# Tuning an antibody Fv against phosphocarrier protein NPr

The target, NPr: MDKVIRRMEIVNEKGLHARAAAKLVEVVEGFDARAEVSCNGQSASGDSIMGLLMLAAAKGTTIDVEVVGPDATPLAEAVSALVADRFGESM

The starting Fv: VH: EVQLVQSGAEVKKPGASVKVSCKASGYDITIYLMHWVRQAPGQGLEWIGYINVRRGKTTYARKFQGRVTMTADTSTSTVYMELSSLRSEDTAVYYCARSRLPLSFDLGYWGQGTLVTVSS VL: DVQVTQSPSSLSASVGDRVTITCRSSQSLLALYGINKLSWYLHKPGKAPQLLIYEGEYRESGVPDRFSGSGSGTDFTLTISSLQPEDFATYYCQQSVSTSPTFGQGTKVEIK

Backbone model:
């Protein structure tokens, strides 16, 4: 089972708020893999909107994303792309 | 930079087939859906279908079911659309388009288009 | 299939005018997590279509501020606050709530 760890910075104005968390969960659920998102000593499953919201990852926060499963590499790339694209938000 | 470069214009007779290529660069074609859209002269945009390269899964609009085949070659980062049993109403500009995000249907990146002309 | 219908089919306007185009869906486009699955495109002859608005309201990168999207569920509006010469084009909405996305019939914006 493949394992990938990526570190990335939150770059959208609103950070990992409800809409952003929903987009992340939607991406994670499309792959045969699991993601764990961590920042500031806390972690949450990538398929839990409430867990992700509790991280309170604001703009400028560095998060670690650990992905495990058969689709670990493509999911890690998809999450990196989503975060870099400001979760689909214009700012 | 994401770029989609399509094969050149084609002239075909009714009953023939056409295979249009779309070479992708700047990203991994196994991560994003690739869609095909056409526009016939004087008509609106018409969605044809998409391919999920990673899953080897295709979904086609009902109108094209049975006449269209989409394939990919990951070694060349190229997606193909083949349309068979061509008719004059298949004359159109055919576009490949990549989703904006993985598994999304918002089409953020487009090829330059390929004119396919079907005439006797 | 989920159908979307645009109104008007065409309109004539002058540079500087405020233009509104509507898109109405046969089913709600509001998906899970409150995300509207509606996008708007600009298309000029001889060029590829250009994505303007996604998820009902968000501008794609590089799209000028004069373009805005609004609405939710079944009724959506594209607004151009001050029409510019380069905005004379055909505009399409597209639903993607289903796995078989469909485009509206288009709205042609012509110079008056």
């Amino acid at each position: 089972m493949d394992k990938v760890i990526r570190r990335m910075e939150i770059v959208n104005e609103k950070g990992l708020h409800a809409r952003a968390a929903a987009k992340l969960v939607e991406v994670v659920e499309g792959f045969d893999a699991r993601a764990e998102v961590s920042c500031n000593g806390q972690s949450a499953s990538g398929d839990s909107i409430m867990g992700l919201l509790m991280l309170a990852a604001a703009k400028g926060t560095t998060i670690d994303v650990e992905v495990v499963g058969p689709d670990a590499t493509p999911l890690a790339e998809a999450v990196s792309a989503l975060v870099a694209d400001r979760f689909g938000e214009s700012m | 930079e994401v770029q989609l470069v399509q094969s050149g214009a084609e002239v075909k007779k009714p009953g023939a087939s056409v295979k249009v290529s779309c070479k992708a660069s700047g990203y991994d074609i196994t991560i994003y859906l690739m869609h095909w859209v056409r526009q016939a002269p004087g008509q609106g945009l018409e969605w044809i279908g998409y391919i999920n390269v990673r899953r080897g899964k295709t979904t086609y609009a009902r109108k094209f079911q049975g006449r269209v085949t989409m394939t990919a070659d990951t070694s060349t980062s190229t997606v193909y659309m083949e349309l068979s049993s061509l008719r004059s109403e298949d004359t159109a500009v055919y576009y490949c388009a990549r989703s904006r995000l993985p598994l999304s249907f918002d089409l953020g990146y487009w090829g330059q288009g390929t004119l396919v002309t079907v005439s006797s | 299939d989920v159908q979307v219908t645009q109104s008007p089919s065409s309109l004539s306007a002058s540079v500087g005018d405020r233009v509104t185009i509507t898109c109405r869906s046969s089913q709600s486009l509001l998906a899970l997590y409150g995300i509207n699955k509606l996008s708007w495109y600009l298309h000029k002859p001889g060029k590829a279509p250009q994505l303007l608005i996604y998820e009902g309201e968000y501008r794609e990168s590089g799209v000028p501020d004069r373009f805005s999207g609004s609405g939710s569920g079944t009724d959506f509006t594209l607004t151009i606050s001050s029409l510019q010469p380069e905005d004379f084009a055909t505009y399409y909405c597209q639903q993607s709530v289903s796995t078989s996305p469909t485009f509206g019939q288009g709205t042609k914006v012509e110079i008056k």

Binder residues are marked HC (heavy chain) or LC (light chain), and unmarked residues belong to NPr. Numbering runs sequentially along each chain. Nothing here is measured: structures and binding effects are computational predictions.

The site spans two helical stretches and nearby loops. One stretch runs from basic R19 and K23 to acidic E26 and E29, followed by G30 and F31. The other offers nonpolar P74, A78, A81 and L82, with acidic D71, E77 and D85 around them. Each mutant is built on, and compared with, the incumbent: the best design so far.

## LC K37Y

Gain, loss or no change from LC K37Y? A large predicted loss. This CDR-L1 lysine only grazes E26, yet with tyrosine the Fv cannot be placed reliably. A bulky, neutral ring may suit this acidic neighborhood less than a flexible cation.

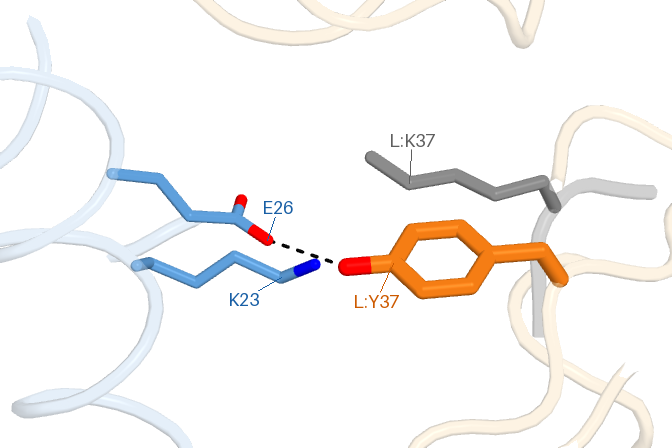
LC K37Y is shown with the old side chain gray, the new one orange, and target K23 and E26 blue. Here and below, any dashes link polar atoms that lie close in one sampled model; the text counts only contacts that most of the models share.

## HC L101V

Is HC L101V bad news for binding? No, the prediction is neutral, and the incumbent stays. Leucine in CDR-H3 rests against L82 and D85, while the shorter valine reaches only L82. The D85 contact appears dispensable.

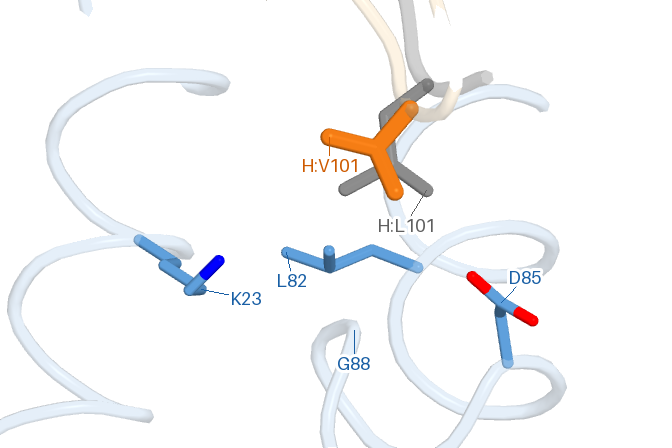
HC L101V is shown with K23, L82, D85 and G88.

## HC R54M/LC A31D

Is HC R54M/LC A31D likely to gain or lose affinity? It is predicted to gain, and becomes the incumbent.

In CDR-H2, methionine preserves arginine's packing against F31 and P74 but gives up the salt bridge to D71, which HC R55 takes over. In CDR-L1, alanine has no lasting contact, while aspartate sits near the like-charged E26, normally a liability. Elsewhere, LC Y33 adds packing against V25 and a hydrogen bond to E29, while HC L101 stops packing against D85, and LC Y54 against G88. This mutant alone cannot divide the credit.

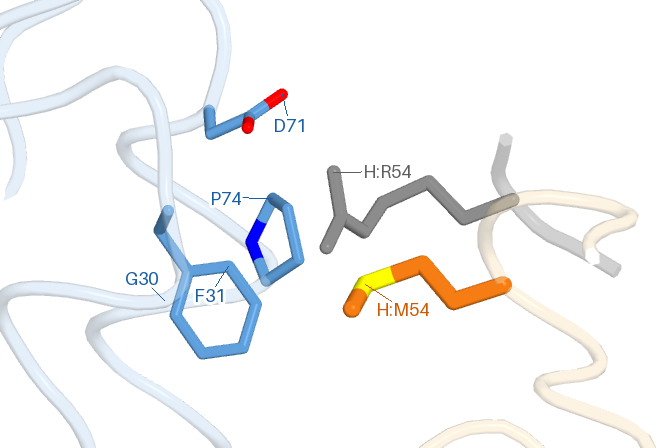
HC R54M is shown with G30, F31, D71 and P74.

## HC Y32H/LC E55W

Which way does HC Y32H/LC E55W shift affinity? Sharply downward, by prediction. In the incumbent, HC Y32 lies against A81, and LC E55 in CDR-L2 forms salt bridges with R19 and K23. The mutant has no dependable placement. Removing the acid from a basic patch is a plausible cause, though the histidine may contribute.

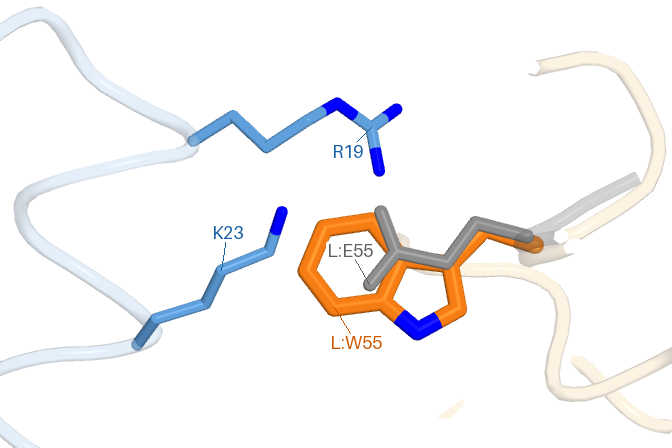
LC E55W is overlaid on the incumbent's pose, with R19 and K23.

## LC Y33F

Does LC Y33F bring a gain, a loss or no change? A predicted loss. This CDR-L1 tyrosine covers A22, V25 and I49 and hydrogen-bonds to E29. Phenylalanine keeps that packing and adds E26, but cannot make the bond, suggesting that the hydroxyl matters.

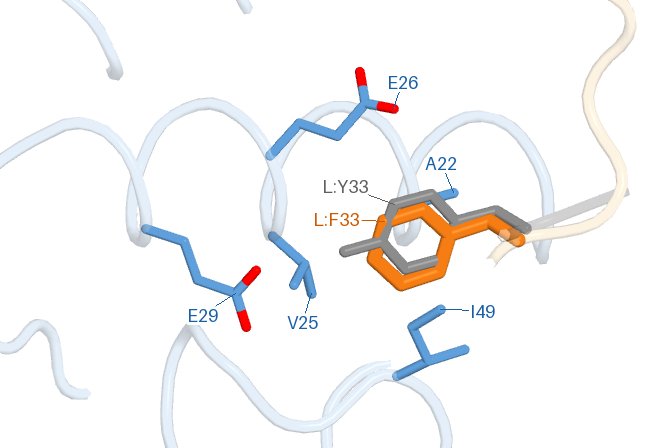
LC Y33F is shown with A22, V25, E26, E29 and I49.

## HC R100F

Does HC R100F spell trouble for binding? Yes, predicted binding suffers. The CDR-H3 arginine hydrogen-bonds to the G88 backbone, despite lying near positive K23. Phenylalanine merely leans on G88. HC L101 and HC P102 gain packing against D85 and A78 respectively, but HC L101 leaves K23, LC K37 approaches that like charge, and LC Y58 loses its hydrogen bond to R19. The cost may lie in this wider rearrangement.

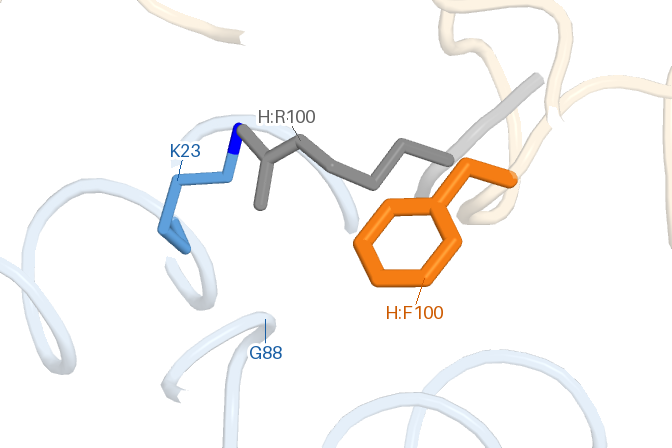
HC R100F is shown with K23 and G88.

## HC R100K

Should HC R100K gain or lose affinity? Likely neither; predicted affinity holds, and the incumbent keeps arginine. Lysine also trades the G88 hydrogen bond for packing, while HC L101 picks up F87 and HC P102 picks up A78. A flexible, positive side chain therefore seems more important here than that bond.

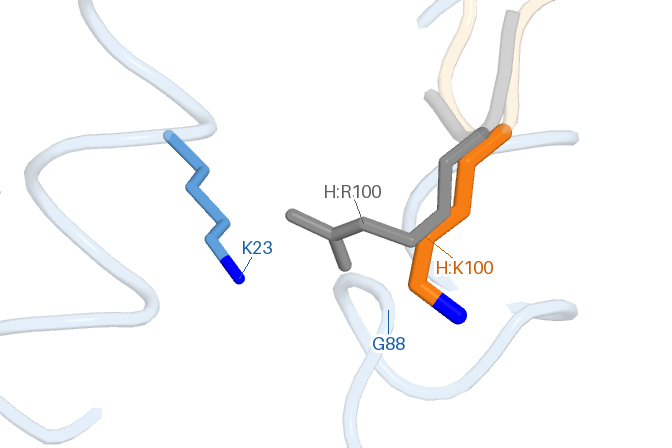
HC R100K is shown with K23 and G88.

## LC Y33F/LC I35V

In which direction does LC Y33F/LC I35V move affinity? Far downward, in the prediction. No trustworthy pose emerges. The replacements remove the hydroxyl that bonds to E29 and shorten the isoleucine lying against R19. Since LC Y33F alone costs less, valine apparently adds to the damage, at least in this pairing.

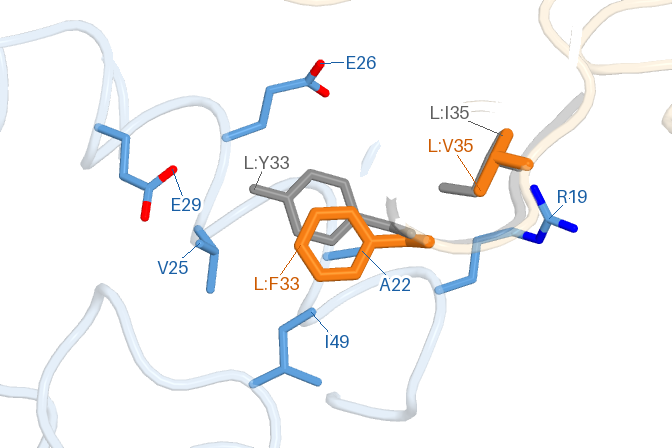
LC Y33F/LC I35V is overlaid on the incumbent's pose, with R19, A22, V25, E26, E29 and I49.

## HC D28R

Gain, loss or no change from HC D28R? A predicted gain, and this mutant becomes the incumbent. The CDR-H1 aspartate has no stable partner, whereas arginine forms a salt bridge with E77. Longer reach and reversed charge probably both suit this acidic edge of the site.

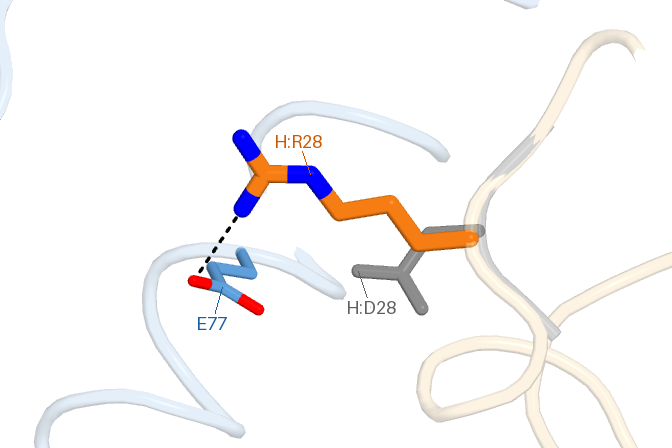
HC D28R is shown with E77.

## HC R55K/HC R100F

Is HC R55K/HC R100F bad news for binding? Yes, computed binding weakens. Lysine in CDR-H2 preserves arginine's G30 backbone hydrogen bond and D71 salt bridge. Phenylalanine loses the G88 bond and only brushes D85. Although HC L101 gains L82 and G88, HC Y32 leaves A81, and R19 loses its LC I35 packing and LC Y58 hydrogen bond. Phenylalanine is the likelier culprit, given its effect alone.

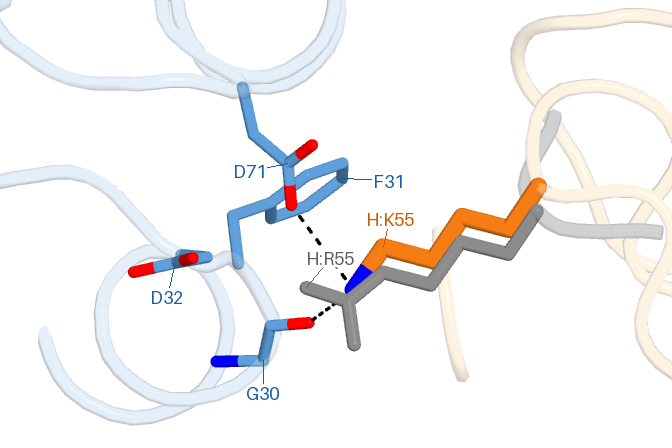
HC R55K is shown with G30, F31, D32 and D71.

## LC Y33N/LC I35G

Is LC Y33N/LC I35G likely to gain or lose affinity? It is predicted to lose heavily. In the incumbent, LC Y33 spreads across A22, V25, E26 and I49 and bonds to E29, while LC I35 meets R19. Asparagine and glycine strip away much of that nonpolar surface, which may be why the mutant finds no convincing pose.

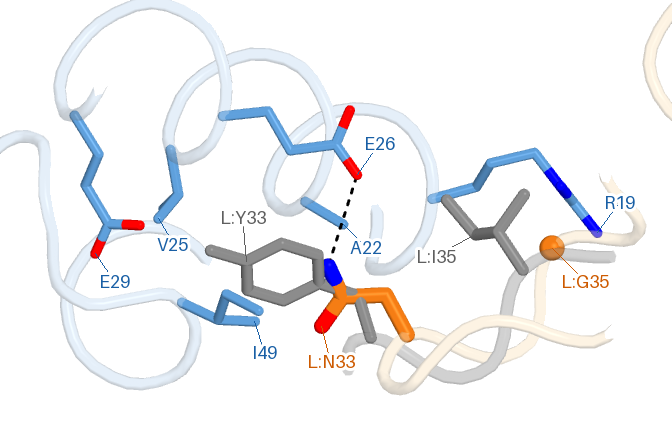
LC Y33N/LC I35G is shown with R19, A22, V25, E26, E29 and I49.

## HC M54R

Which way does HC M54R shift affinity? Predicted affinity drops steeply. Methionine nestles against F31 and P74, and restoring the original arginine leaves the placement uncertain. This isolates methionine's value in the present design. Arginine might compete with HC R55 for D71, but the starting Fv accommodates it, so the contacts do not explain the size of the loss.

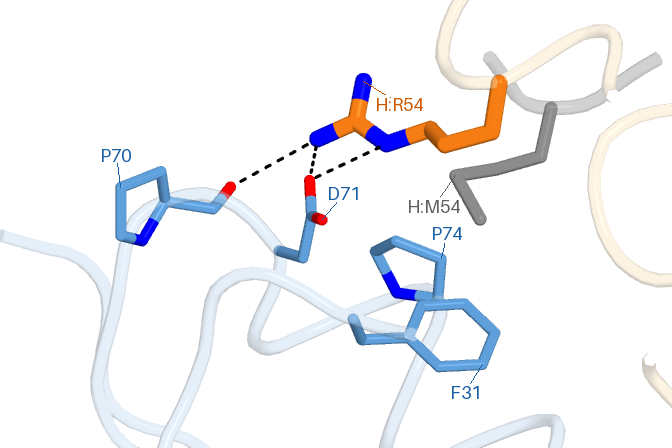
HC M54R is shown with F31, P70, D71 and P74.

## LC I35E/LC K37Y

Does LC I35E/LC K37Y bring a gain, a loss or no change? A large predicted loss, without a reliable pose. Glutamate replaces the nonpolar side chain against R19, and tyrosine removes the salt bridge that LC K37 now makes with E26. Since LC K37Y alone is very costly in the starting design, the glutamate's own effect remains unclear.

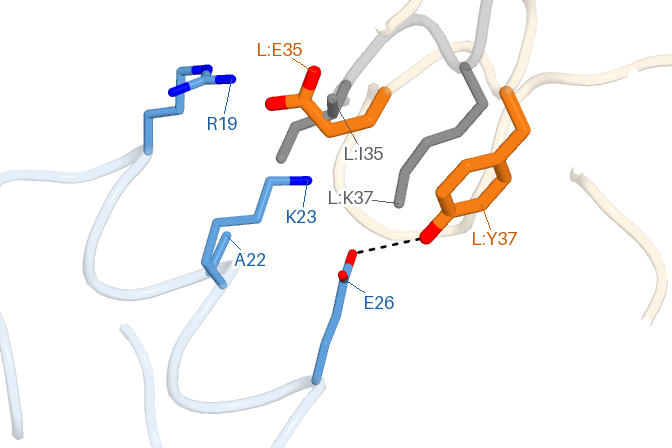
LC I35E/LC K37Y is shown with R19, A22, K23 and E26.

## HC R55K/LC K37D

Does HC R55K/LC K37D spell trouble for binding? Yes, predicted binding suffers badly. HC K55 holds the D71 salt bridge but drops the G30 hydrogen bond. LC D37 forfeits the E26 salt bridge and finds no lasting partner, and the LC R59 backbone loses its bond to S90. Reversing the charge near E26 plausibly hurts, though neither replacement is tested alone.

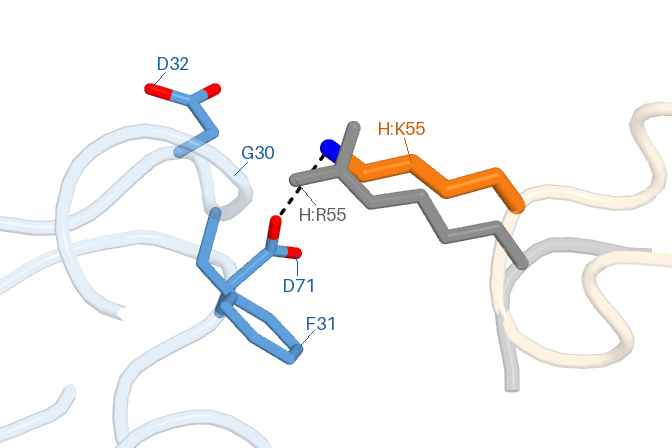
HC R55K is shown with G30, F31, D32 and D71.

## HC I31V/HC L101M

Should HC I31V/HC L101M gain or lose affinity? It is expected to lose a great deal. In the incumbent, HC I31 in CDR-H1 touches E77 and A81, and HC L101 lies against K23. Both replacements are conservative, yet the mutant cannot be positioned with confidence. The contacts do not reveal why.

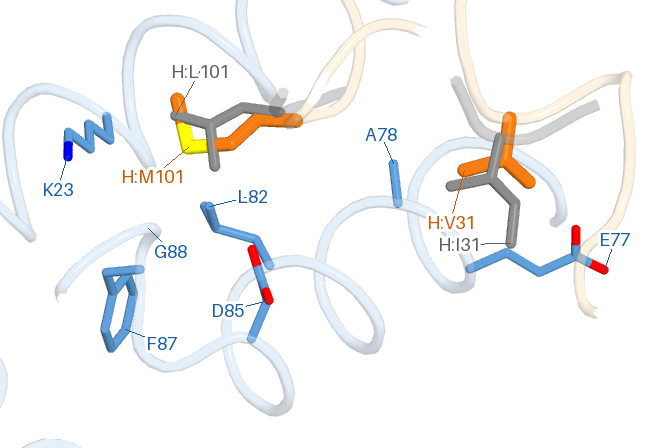
HC I31V/HC L101M is shown with target residues including K23, E77, A78 and L82.

## LC L32K/LC S61M

In which direction does LC L32K/LC S61M move affinity? Upward, by prediction, and both replacements are kept. In CDR-L1, a leucine with no regular contact gives way to a lysine that forms a salt bridge with E29. In CDR-L2, serine only skims S90, while methionine hydrogen-bonds to it through its backbone, leaving the side chain's role unclear. Either replacement, or both, may supply the gain.

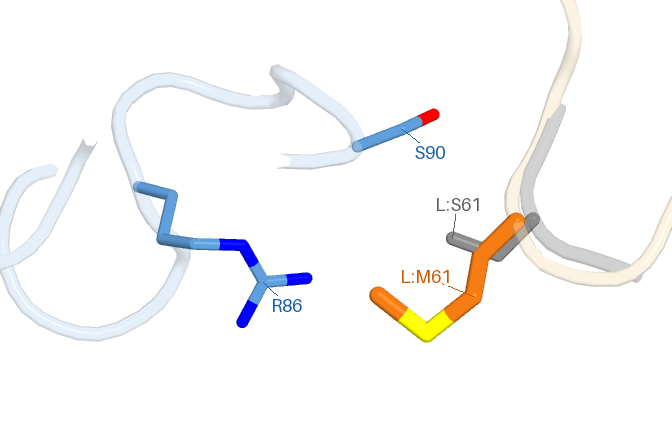
LC S61M is shown with R86 and S90.

## The resulting design

The best design overall: VH: EVQLVQSGAEVKKPGASVKVSCKASGYRITIYLMHWVRQAPGQGLEWIGYINVMRGKTTYARKFQGRVTMTADTSTSTVYMELSSLRSEDTAVYYCARSRLPLSFDLGYWGQGTLVTVSS VL: DVQVTQSPSSLSASVGDRVTITCRSSQSLLDKYGINKLSWYLHKPGKAPQLLIYEGEYREMGVPDRFSGSGSGTDFTLTISSLQPEDFATYYCQQSVSTSPTFGQGTKVEIK

It carries HC D28R/HC R54M/LC A31D/LC L32K/LC S61M. Its predicted binding is far better than that of the starting Fv, and its interface is modelled with moderate confidence.

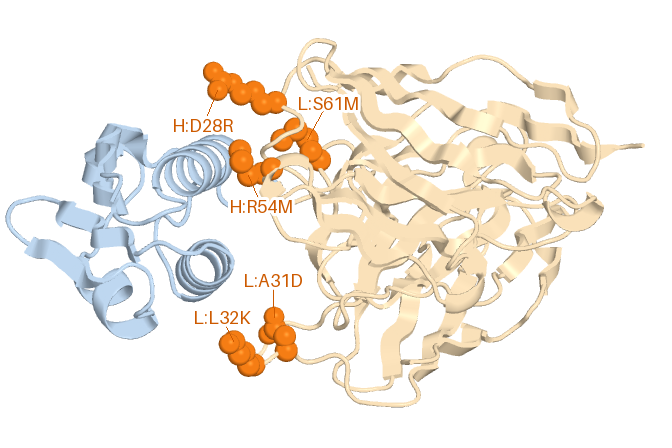
The whole final complex is shown with NPr pale blue, the Fv pale orange, and side chains that differ from the start as orange spheres.

## What NPr wants from a binder

The predictions favor positive side chains facing NPr's acids: HC R28 at E77, HC R55 at D71, LC K37 at E26 and, on the evidence of a paired replacement, LC K32 at E29. Opposite the basic R19 and K23, they favor keeping acidic LC E55. At HC 100, arginine and lysine serve about equally.

For packing, they favor methionine at HC 54 beside P74, isoleucine at LC 35 against R19, and tyrosine at LC 33, with its ring over A22, V25 and I49 and its hydroxyl available to E29. HC 101 accepts leucine or, in the starting design, valine.

They disfavor tyrosine at LC 37, phenylalanine at LC 33 or HC 100, and a return to arginine at HC 54. Paired replacements also warn against shrinking LC I35, making LC 37 acidic, putting tryptophan at LC 55, or assuming that conservative changes at HC 31 and HC 101 are harmless together.